# Shaping a nanobody against a Flavobacterium DUF3168 protein

The surface this nanobody covers combines a helix near the target's N-terminus, a loop mixing acidic and hydrophobic residues, and a short stretch beyond that loop. The target is a DUF3168 domain-containing protein from Flavobacterium, possibly a single domain of it. Nothing here has been tested at the bench: all structures and effects on binding are computed.

Target sequence: MKEVSRKLFEFLTAQSAFTDVIGEIDGVRKLYPIIADSDTPLPFSTYRLREQDGETKDCSAYIITLAAYFNDYDQALDFSDAMTPLIKKKYEWFNSEPEYDEVTSFYISFINFKINN

Starting nanobody: QVQLVESGGALVQPGGSLRLSCAASGFTVSGNGARWYRQAPGKEREWVAGMGPFGTEISYEDSVKGRFTISRDDARNTVYLQMNSLKPEDTAVYYCNVFGNRFYWGQGTQVTVSS

Predicted structure:
């Protein structure tokens, strides 16, 4: 899992579409595994890895959920529109789903795809 | 229990060098971001250096760029700050911060640059 996390981090941080949107706090990118601290300034991004069920012993595959959090719906859509073609070019893309979290009032760009390792 | 322990602070002459260590226990520094801060007497804590979770995306505050180097040793679960060409204005308590899902802070280590 650490190697897949490294691949994902290196891919995302090489994309200007990602780095122009998801900035840094004190020199460190706002890209976090699973969750971010509750006071993290928007926009920020999280990622989640899940090993693919029923994979063969010769194939390691991980389902990635990339999430980016915004105060504004159009920003979430713009992120999805910019990142989806880049992900599709490199990886097996499943879907891109903007959502709204009523508890936090965040608009969230979810992008689901697979990384073979 | 999660702990960060800074060490390596000392009194040094101007132009000297010093290496600070930030040893972590209770969690792994690999896969987490790391930062160094400093606080001089009567001043607010200021950011000095940052490093992304996989040892990439390294950045520095302008006044230390070219003189200070942030690094880590995953086998020792430790973050470092190599400080070269030290100046009196580098005198401060230095703090490390390592974070992933949570922020973790150390107690600080005193660096004094004086003739």
């Amino acid at each position: 899992m650490k190697e897949v996390s490294r691949k994902l981090f290196e891919f995302l941080t090489a994309q200007s579409a990602f780095t122009d949107v998801i900035g840094e706090i004190d020199g460190v990118r706002k890209l976090y595994p699973i969750i971010a601290d509750s006071d993290t300034p928007l926009p920020f991004s999280t990622y989640r890895l899940r090993e693919q069920d029923g994979e063969t012993k010769d194939c390691s595959a991980y389902i990635i959920t990339l999430a980016a959090y915004f105060n504004d719906y159009d920003q979430a859509l713009d992120f999805s529109d910019a990142m989806t073609p880049l992900i599709k070019k490199k990886y097996e893309w499943f879907n891109s789903e903007p959502e709204y979290d009523e508890v936090t009032s965040f608009y969230i760009s979810f992008i689901n795809f697979k990384i073979n390792n | 229990q999660v702990q960060l322990v800074e060490s390596g602070g000392a009194l040094v002459q101007p132009g000297g060098s010093l290496r600070l260590s930030c040893a972590a226990s209770g969690f792994t520094v690999s896969g987490n971001g790391a930062r160094w801060y400093r606080q001089a007497p009567g001043k607010e804590r200021e950011w000095v250096a940052g490093m992304g979770p996989f040892g990439t995306e390294i950045s520095y505050e302008d006044s230390v760029k070219g003189r200070f180097t942030i690094s880590r040793d995953d086998a020792r679960n430790t973050v470092y700050l190599q400080m070269n060409s030290l100046k009196p204005e580098d005198t401060a308590v230095y703090y490390c911060n390592v974070f992933g899902n949570r922020f973790y802070w150390g107690q600080g280590t005193q660096v004094t640059v004086s003739s």

Residues are numbered sequentially along each chain, without an antibody numbering scheme. At the start, the binder's CDR2 lies against the target's helix at S5, R6 and F9. Binder residues R35, Y37 and W47 meet the target's loop around D26, and CDR3 reaches the target's Y32, I35 and D37.

Every mutation is in the binder. Each mutant is made from, and compared with, the best design so far, called the template.

## G50->D + F99->Y + F103->L

What happens when CDR2 gains an acid and both CDR3 phenylalanines change?

Result: The mutant scores below the template, and no reliable binding pose emerges. G50 lies close to the target's D26, which may repel an aspartate. F99 rests on the target's V28 and Y32, and F103 on its D37, so either ring change could also matter.

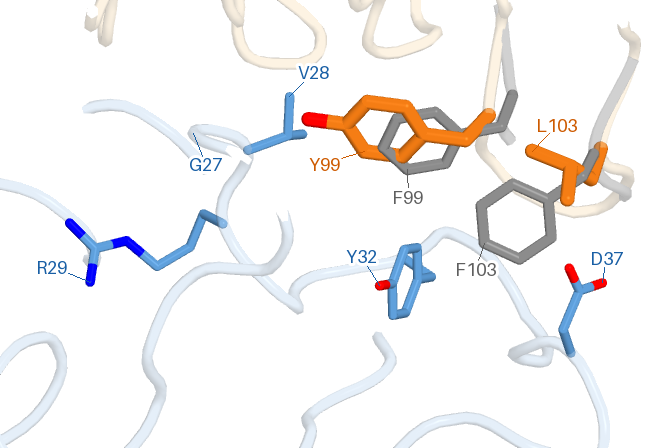
F99->Y and F103->L laid onto the template's pose near target V28, Y32 and D37, with old side chains gray, new ones orange and target residues blue. The close-ups each come from a single predicted structure, whose polar contacts are dashed; the text counts only contacts that most of the models share.

## G52->N + F54->L

Can CDR2 take an amide at 52 and an aliphatic side chain at 54?

Result: The pair is predicted to be damaging, leaving the placement uncertain. F54 spreads across the target's S5, R6 and F9, a patch leucine may cover less well. Asparagine also adds bulk where G52 grazes the target's V28.

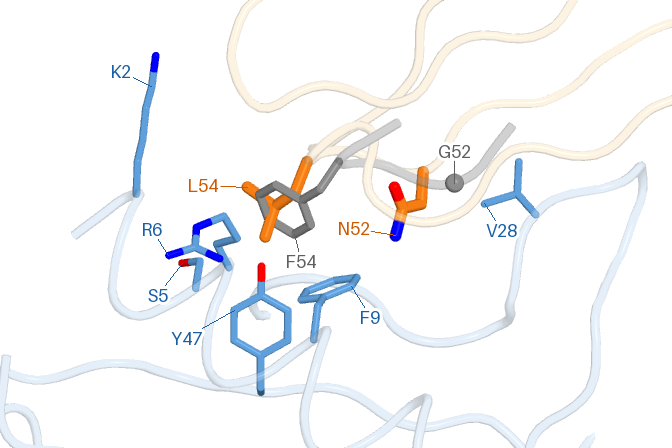
F54->L and G52->N near target S5, R6, F9 and V28.

## M51->S + F54->D + F99->Y + G100->Y

How does a more polar CDR2 fare alongside two CDR3 tyrosines?

Result: These mutations are expected to reduce affinity, and the complex cannot be modelled with confidence. Aspartate might pair with the target's R6, but it gives up F54's hydrophobic face. M51 and G100 make only glancing contacts, and the four effects cannot be separated.

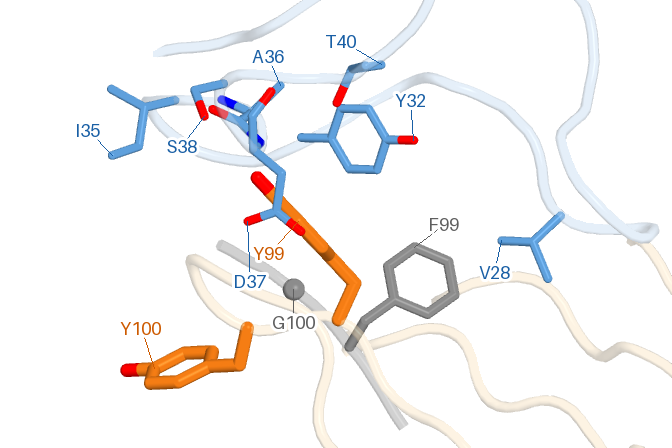
F99->Y and G100->Y laid onto the template's pose near target V28, Y32 and D37.

## A34->V + F54->D + F99->Y

What if the same aspartate and Y99 come with a valine in CDR1?

Result: This mutant also scores below the template, without a dependable pose. A34 only brushes the target's V28. Placing a charge against the target's hydrophobic F9 is a plausible cost, though F54->D is not tested alone.

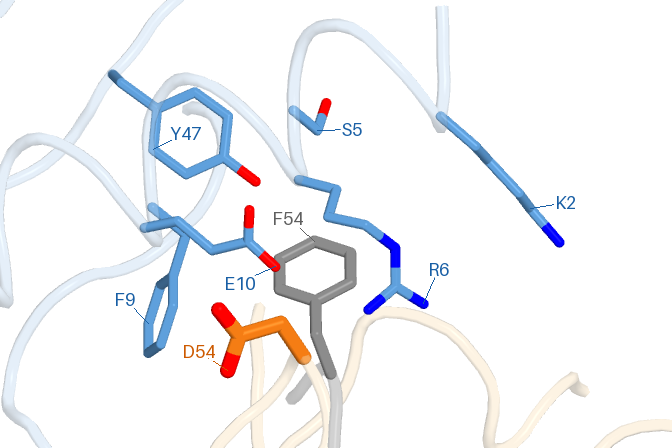
F54->D laid onto the template's pose near target S5, R6 and F9.

## R35->P + F54->Y + R102->F + F103->Q

What follows from a proline in CDR1, a tyrosine in CDR2 and two CDR3 replacements?

Result: The combination is predicted to be damaging, with no clear docking position. R35 hydrogen-bonds to the backbone of the target's I25 and D26, which proline cannot do. That seems a likelier cause than the added hydroxyl at 54, though the changes beside the target's D37 may contribute.

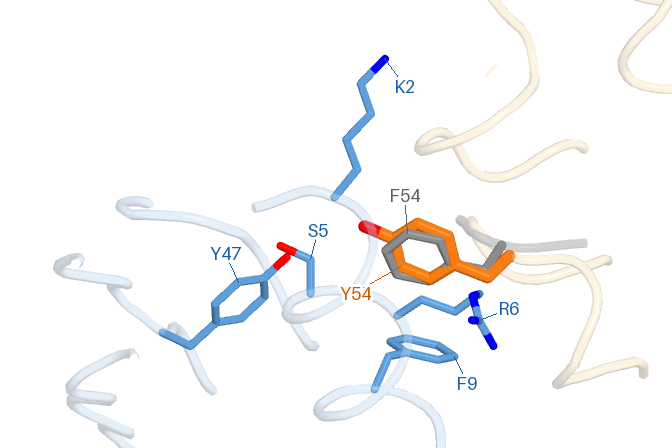
F54->Y near target S5, R6 and F9.

## F54->Y + T56->V

Does it help to add a hydroxyl at one CDR2 position and remove one at another?

Result: The mutant scores above the template and replaces it. Y54 keeps the ring's contacts with the target's S5, R6 and F9, including the backbone hydrogen bond to R6. Where T56 only skims the target's F9, V56 packs against F9 and E10, while the binder's E57 loses its F9 contact. Valine resembles threonine in shape but is nonpolar, which probably suits this aromatic neighbour.

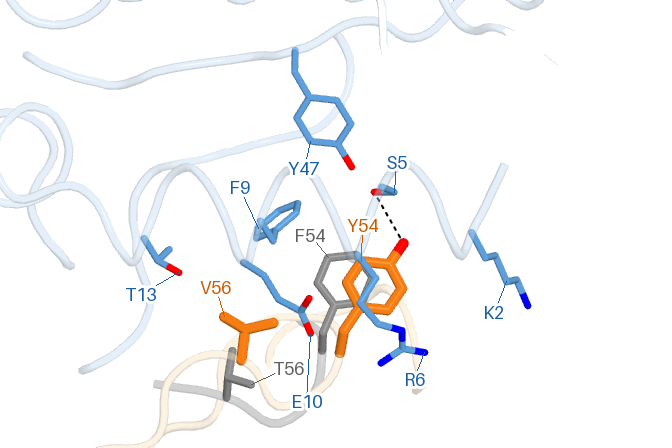
F54->Y and T56->V near target S5, R6, F9 and E10.

## G31->T + G33->A + F99->Y + G100->V

What comes of giving three glycines side chains and adding a hydroxyl at 99?

Result: Affinity is expected to be enhanced, and all four mutations enter the template. Two CDR1 positions without steady contacts now have them: T31 meets the target's K2, and A33 its V28. Position 99 moves from grazing the target's Y32 to packing on D37, while V100 has no lasting contact. Filling small gaps may explain the gain, but no single mutation can claim it.

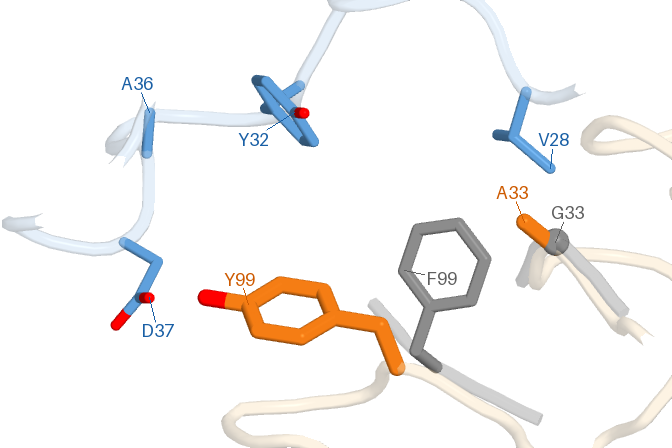
F99->Y and G33->A near target V28, Y32 and D37.

## P53->G + Y54->F

How does CDR2 respond to losing its proline and the hydroxyl next door?

Result: The pair scores below the template. P53 packs against the target's F9, which glycine hardly reaches. F54 keeps the helix packing but lacks the hydrogen bond that Y54 makes to the target's S5 in this template. Either loss could matter, as could a more flexible loop.

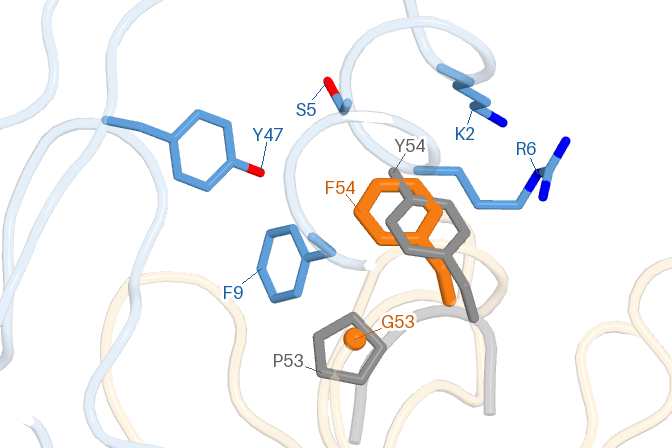
Y54->F and P53->G near target S5, R6 and F9.

## A34->Y + R35->Y + E57->Y

Can three tyrosines stand in for an alanine and two charged residues?

Result: The mutant scores far below the template and finds no trustworthy pose. It removes both R35, with its hydrogen bonds to the target's loop, and E57, which forms a salt bridge with the target's R29. Any relief from E57's proximity to the target's acidic E24 apparently does not compensate.

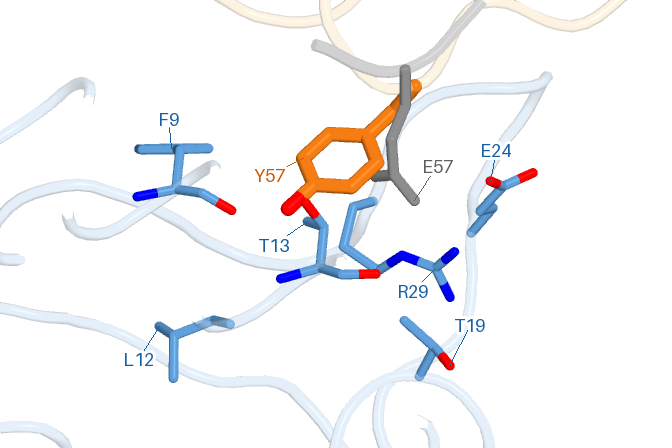
E57->Y laid onto the template's pose near target T13, E24 and R29.

## Y54->N + V56->P

What do an amide and a second proline do to CDR2?

Result: They are predicted to be severely damaging, and the binding mode becomes uncertain. Both replaced residues pack on the target's F9. Asparagine offers little hydrophobic surface, and proline may reshape the loop.

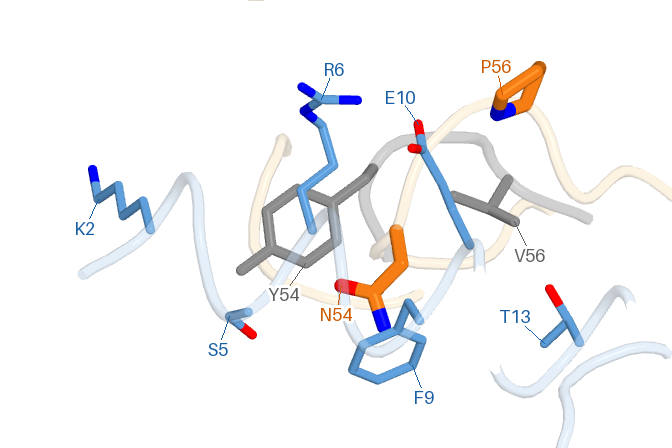
Y54->N and V56->P laid onto the template's pose near target R6, F9 and E10.

## G50->Y + Y99->L

What if CDR2 gains a ring while CDR3 loses one?

Result: A large reduction in affinity is expected, with no convincing complex. G50 sits near the target's D26, G27 and V28, where there may be little room for tyrosine. The mutant also gives up the ring that rests on the target's D37.

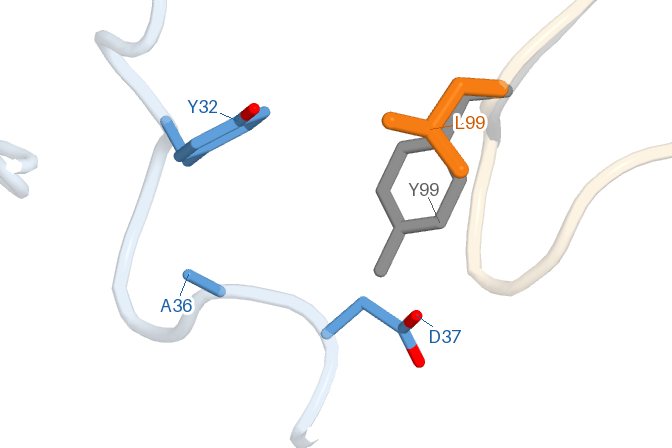
Y99->L laid onto the template's pose near target Y32 and D37.

## T31->Q + Y54->L + Y99->H

How do glutamine, leucine and histidine fare, one in each CDR?

Result: The mutant scores below the template. Q31 still meets the target's K2, H99 hydrogen-bonds to its D37, and the binder's S59 gains packing on target G27. L54 touches the target's S5 and R6 and makes a backbone hydrogen bond to R6, but loses the F9 contact and the S5 hydrogen bond. These losses may outweigh the gains.

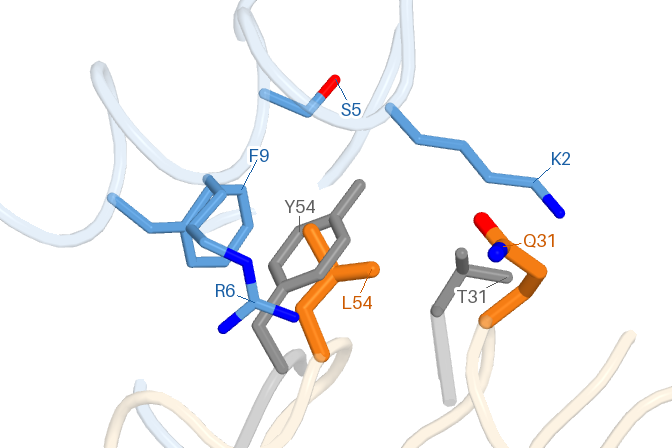
Y54->L and T31->Q near target K2, S5, R6 and F9.

## T31->G + A33->W

Can CDR1 shrink at one position and grow at another?

Result: The exchange is predicted to be highly damaging and leaves the pose unresolved. Glycine removes the side chain touching the target's K2. Since earlier templates have G31, the stronger suspect is tryptophan crowding the spot where alanine meets the target's V28.

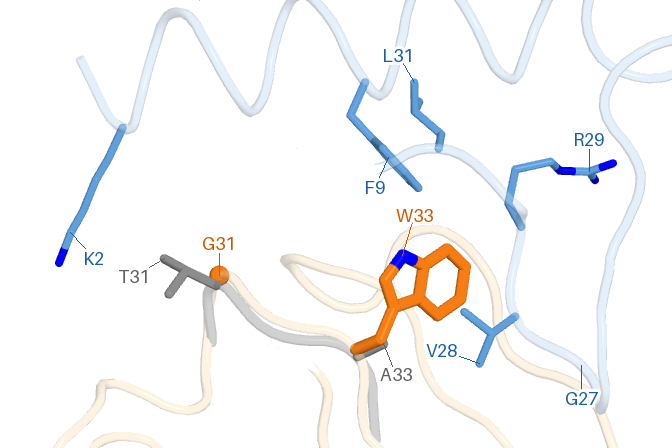
A33->W and T31->G near target K2 and V28.

## T28->Q + S59->G

What is the effect of lengthening one polar side chain and deleting another?

Result: The pair is expected to reduce affinity. Glutamine, like threonine, only grazes the target's K2. G59 loses serine's hydrogen bond to the backbone of target G27 and scarcely touches that residue, which is the more evident cost.

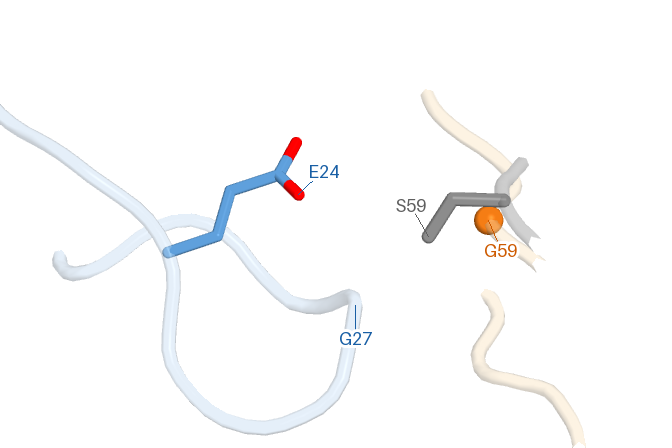
S59->G near target E24 and G27.

## T28->S + P53->G + Y54->F + V56->S

What happens when four side chains in CDR1 and CDR2 are trimmed?

Result: This mutant scores far below the template, with no secure placement. T28 is peripheral, but P53 and V56 both pack on the target's F9. Replacing them with glycine and serine probably strips too much nonpolar surface from around that ring.

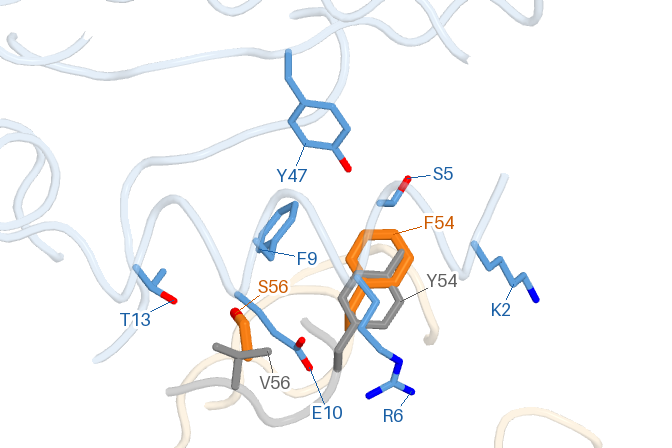
Y54->F and V56->S near target R6, F9 and E10.

## R35->W + V56->H + S59->L

Does the interface accept bulkier residues at these three positions?

Result: Affinity is expected to fall sharply, and no pose is well supported. Tryptophan is unlikely to reproduce R35's hydrogen bonds to the target's I25 and D26, and leucine's side chain cannot bond to target G27 as serine's does. Histidine also brings polarity beside the target's F9.

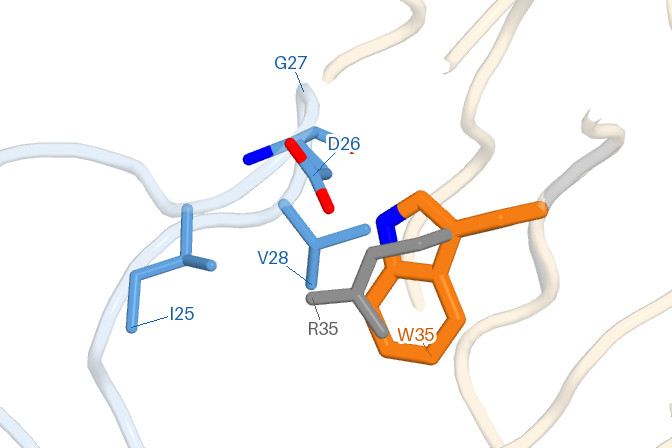
R35->W laid onto the template's pose near target I25, D26 and V28.

## V29->I + P53->G + Y54->F + Y99->L

How does the 53/54 pair behave with aliphatic replacements in CDR1 and CDR3?

Result: The set is predicted to be strongly damaging, and the model cannot place the binder reliably. The binder's V29 has no steady target contact. Losing Y99's packing on target D37 may compound the loss of P53's on target F9.

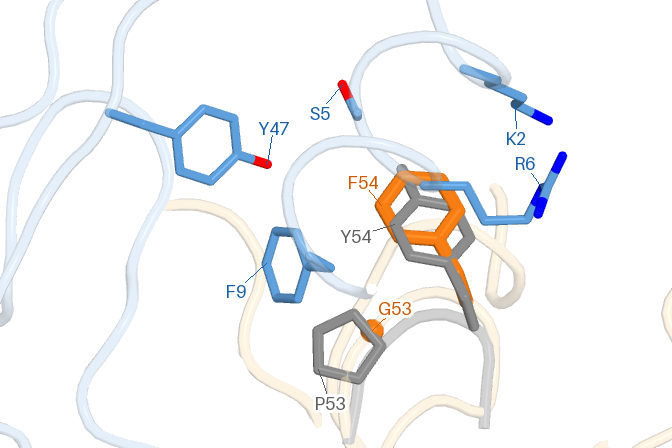
Y54->F and P53->G near target S5, R6 and F9.

## G52->S + Y54->F + F103->H

What about a serine and a phenylalanine in CDR2, with a histidine in CDR3?

Result: The combination is predicted to be advantageous and becomes the template. S52, like glycine, only brushes the target's V28, and neither residue at 103 makes a steady contact. F54 keeps its helix packing without the hydrogen bond to target S5. The binder's S59 trades its hydrogen bond to target G27 for packing, and Y99 shifts from target D37 to Y32.

These contacts do not explain the gain. They do suggest that the hydroxyl at 54 is dispensable, pointing to P53->G as the likelier liability in the earlier Y54->F mutants.

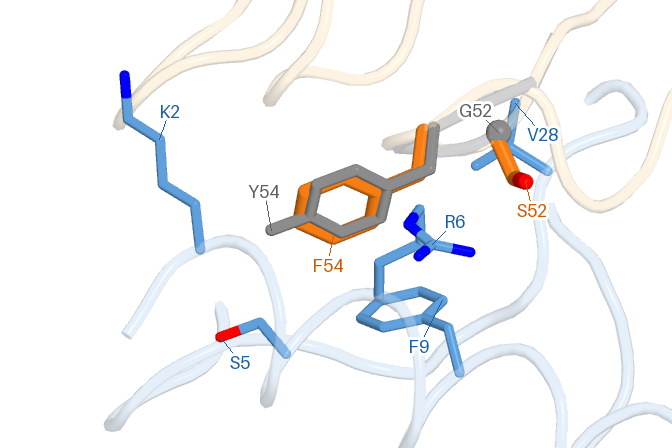
Y54->F and G52->S near target S5, R6, F9 and V28.

## The resulting design

The best design carries G31->T + G33->A + G52->S + T56->V + F99->Y + G100->V + F103->H, with position 54 back at phenylalanine. It scores far above the starting nanobody, although its predicted interface is only moderately confident.

Final sequence: QVQLVESGGALVQPGGSLRLSCAASGFTVSTNAARWYRQAPGKEREWVAGMSPFGVEISYEDSVKGRFTISRDDARNTVYLQMNSLKPEDTAVYYCNVYVNRHYWGQGTQVTVSS

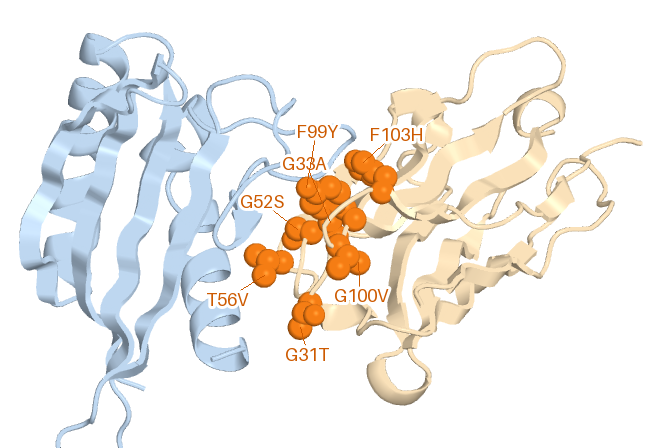
The whole final complex, with the target pale blue, the binder pale orange and side chains that differ from the start as orange spheres.

## What does this target want from a binder?

Because the mutations come in groups, preferences at single positions are inferences. On the target's helix, the predictions favor nonpolar cover for F9: proline at binder position 53, phenylalanine or tyrosine at 54, and valine at 56.

At the target's loop, they favor keeping R35, which hydrogen-bonds to the I25 and D26 backbone, and E57, which pairs with R29. Serine at 59 suits target G27. The framework's Y37 and W47 hydrogen-bond to target D26, but neither is varied.

Elsewhere they favor modest side chains in CDR1, with T31 against target K2 and A33 against target V28, and a ring at 99 near target Y32 and D37. Glycine or serine fits at 52. The predictions argue against bulk at 33 and 50, an acid at 50, glycine at 53 or 59, non-aromatic residues at 54, and giving up the arginine at 35.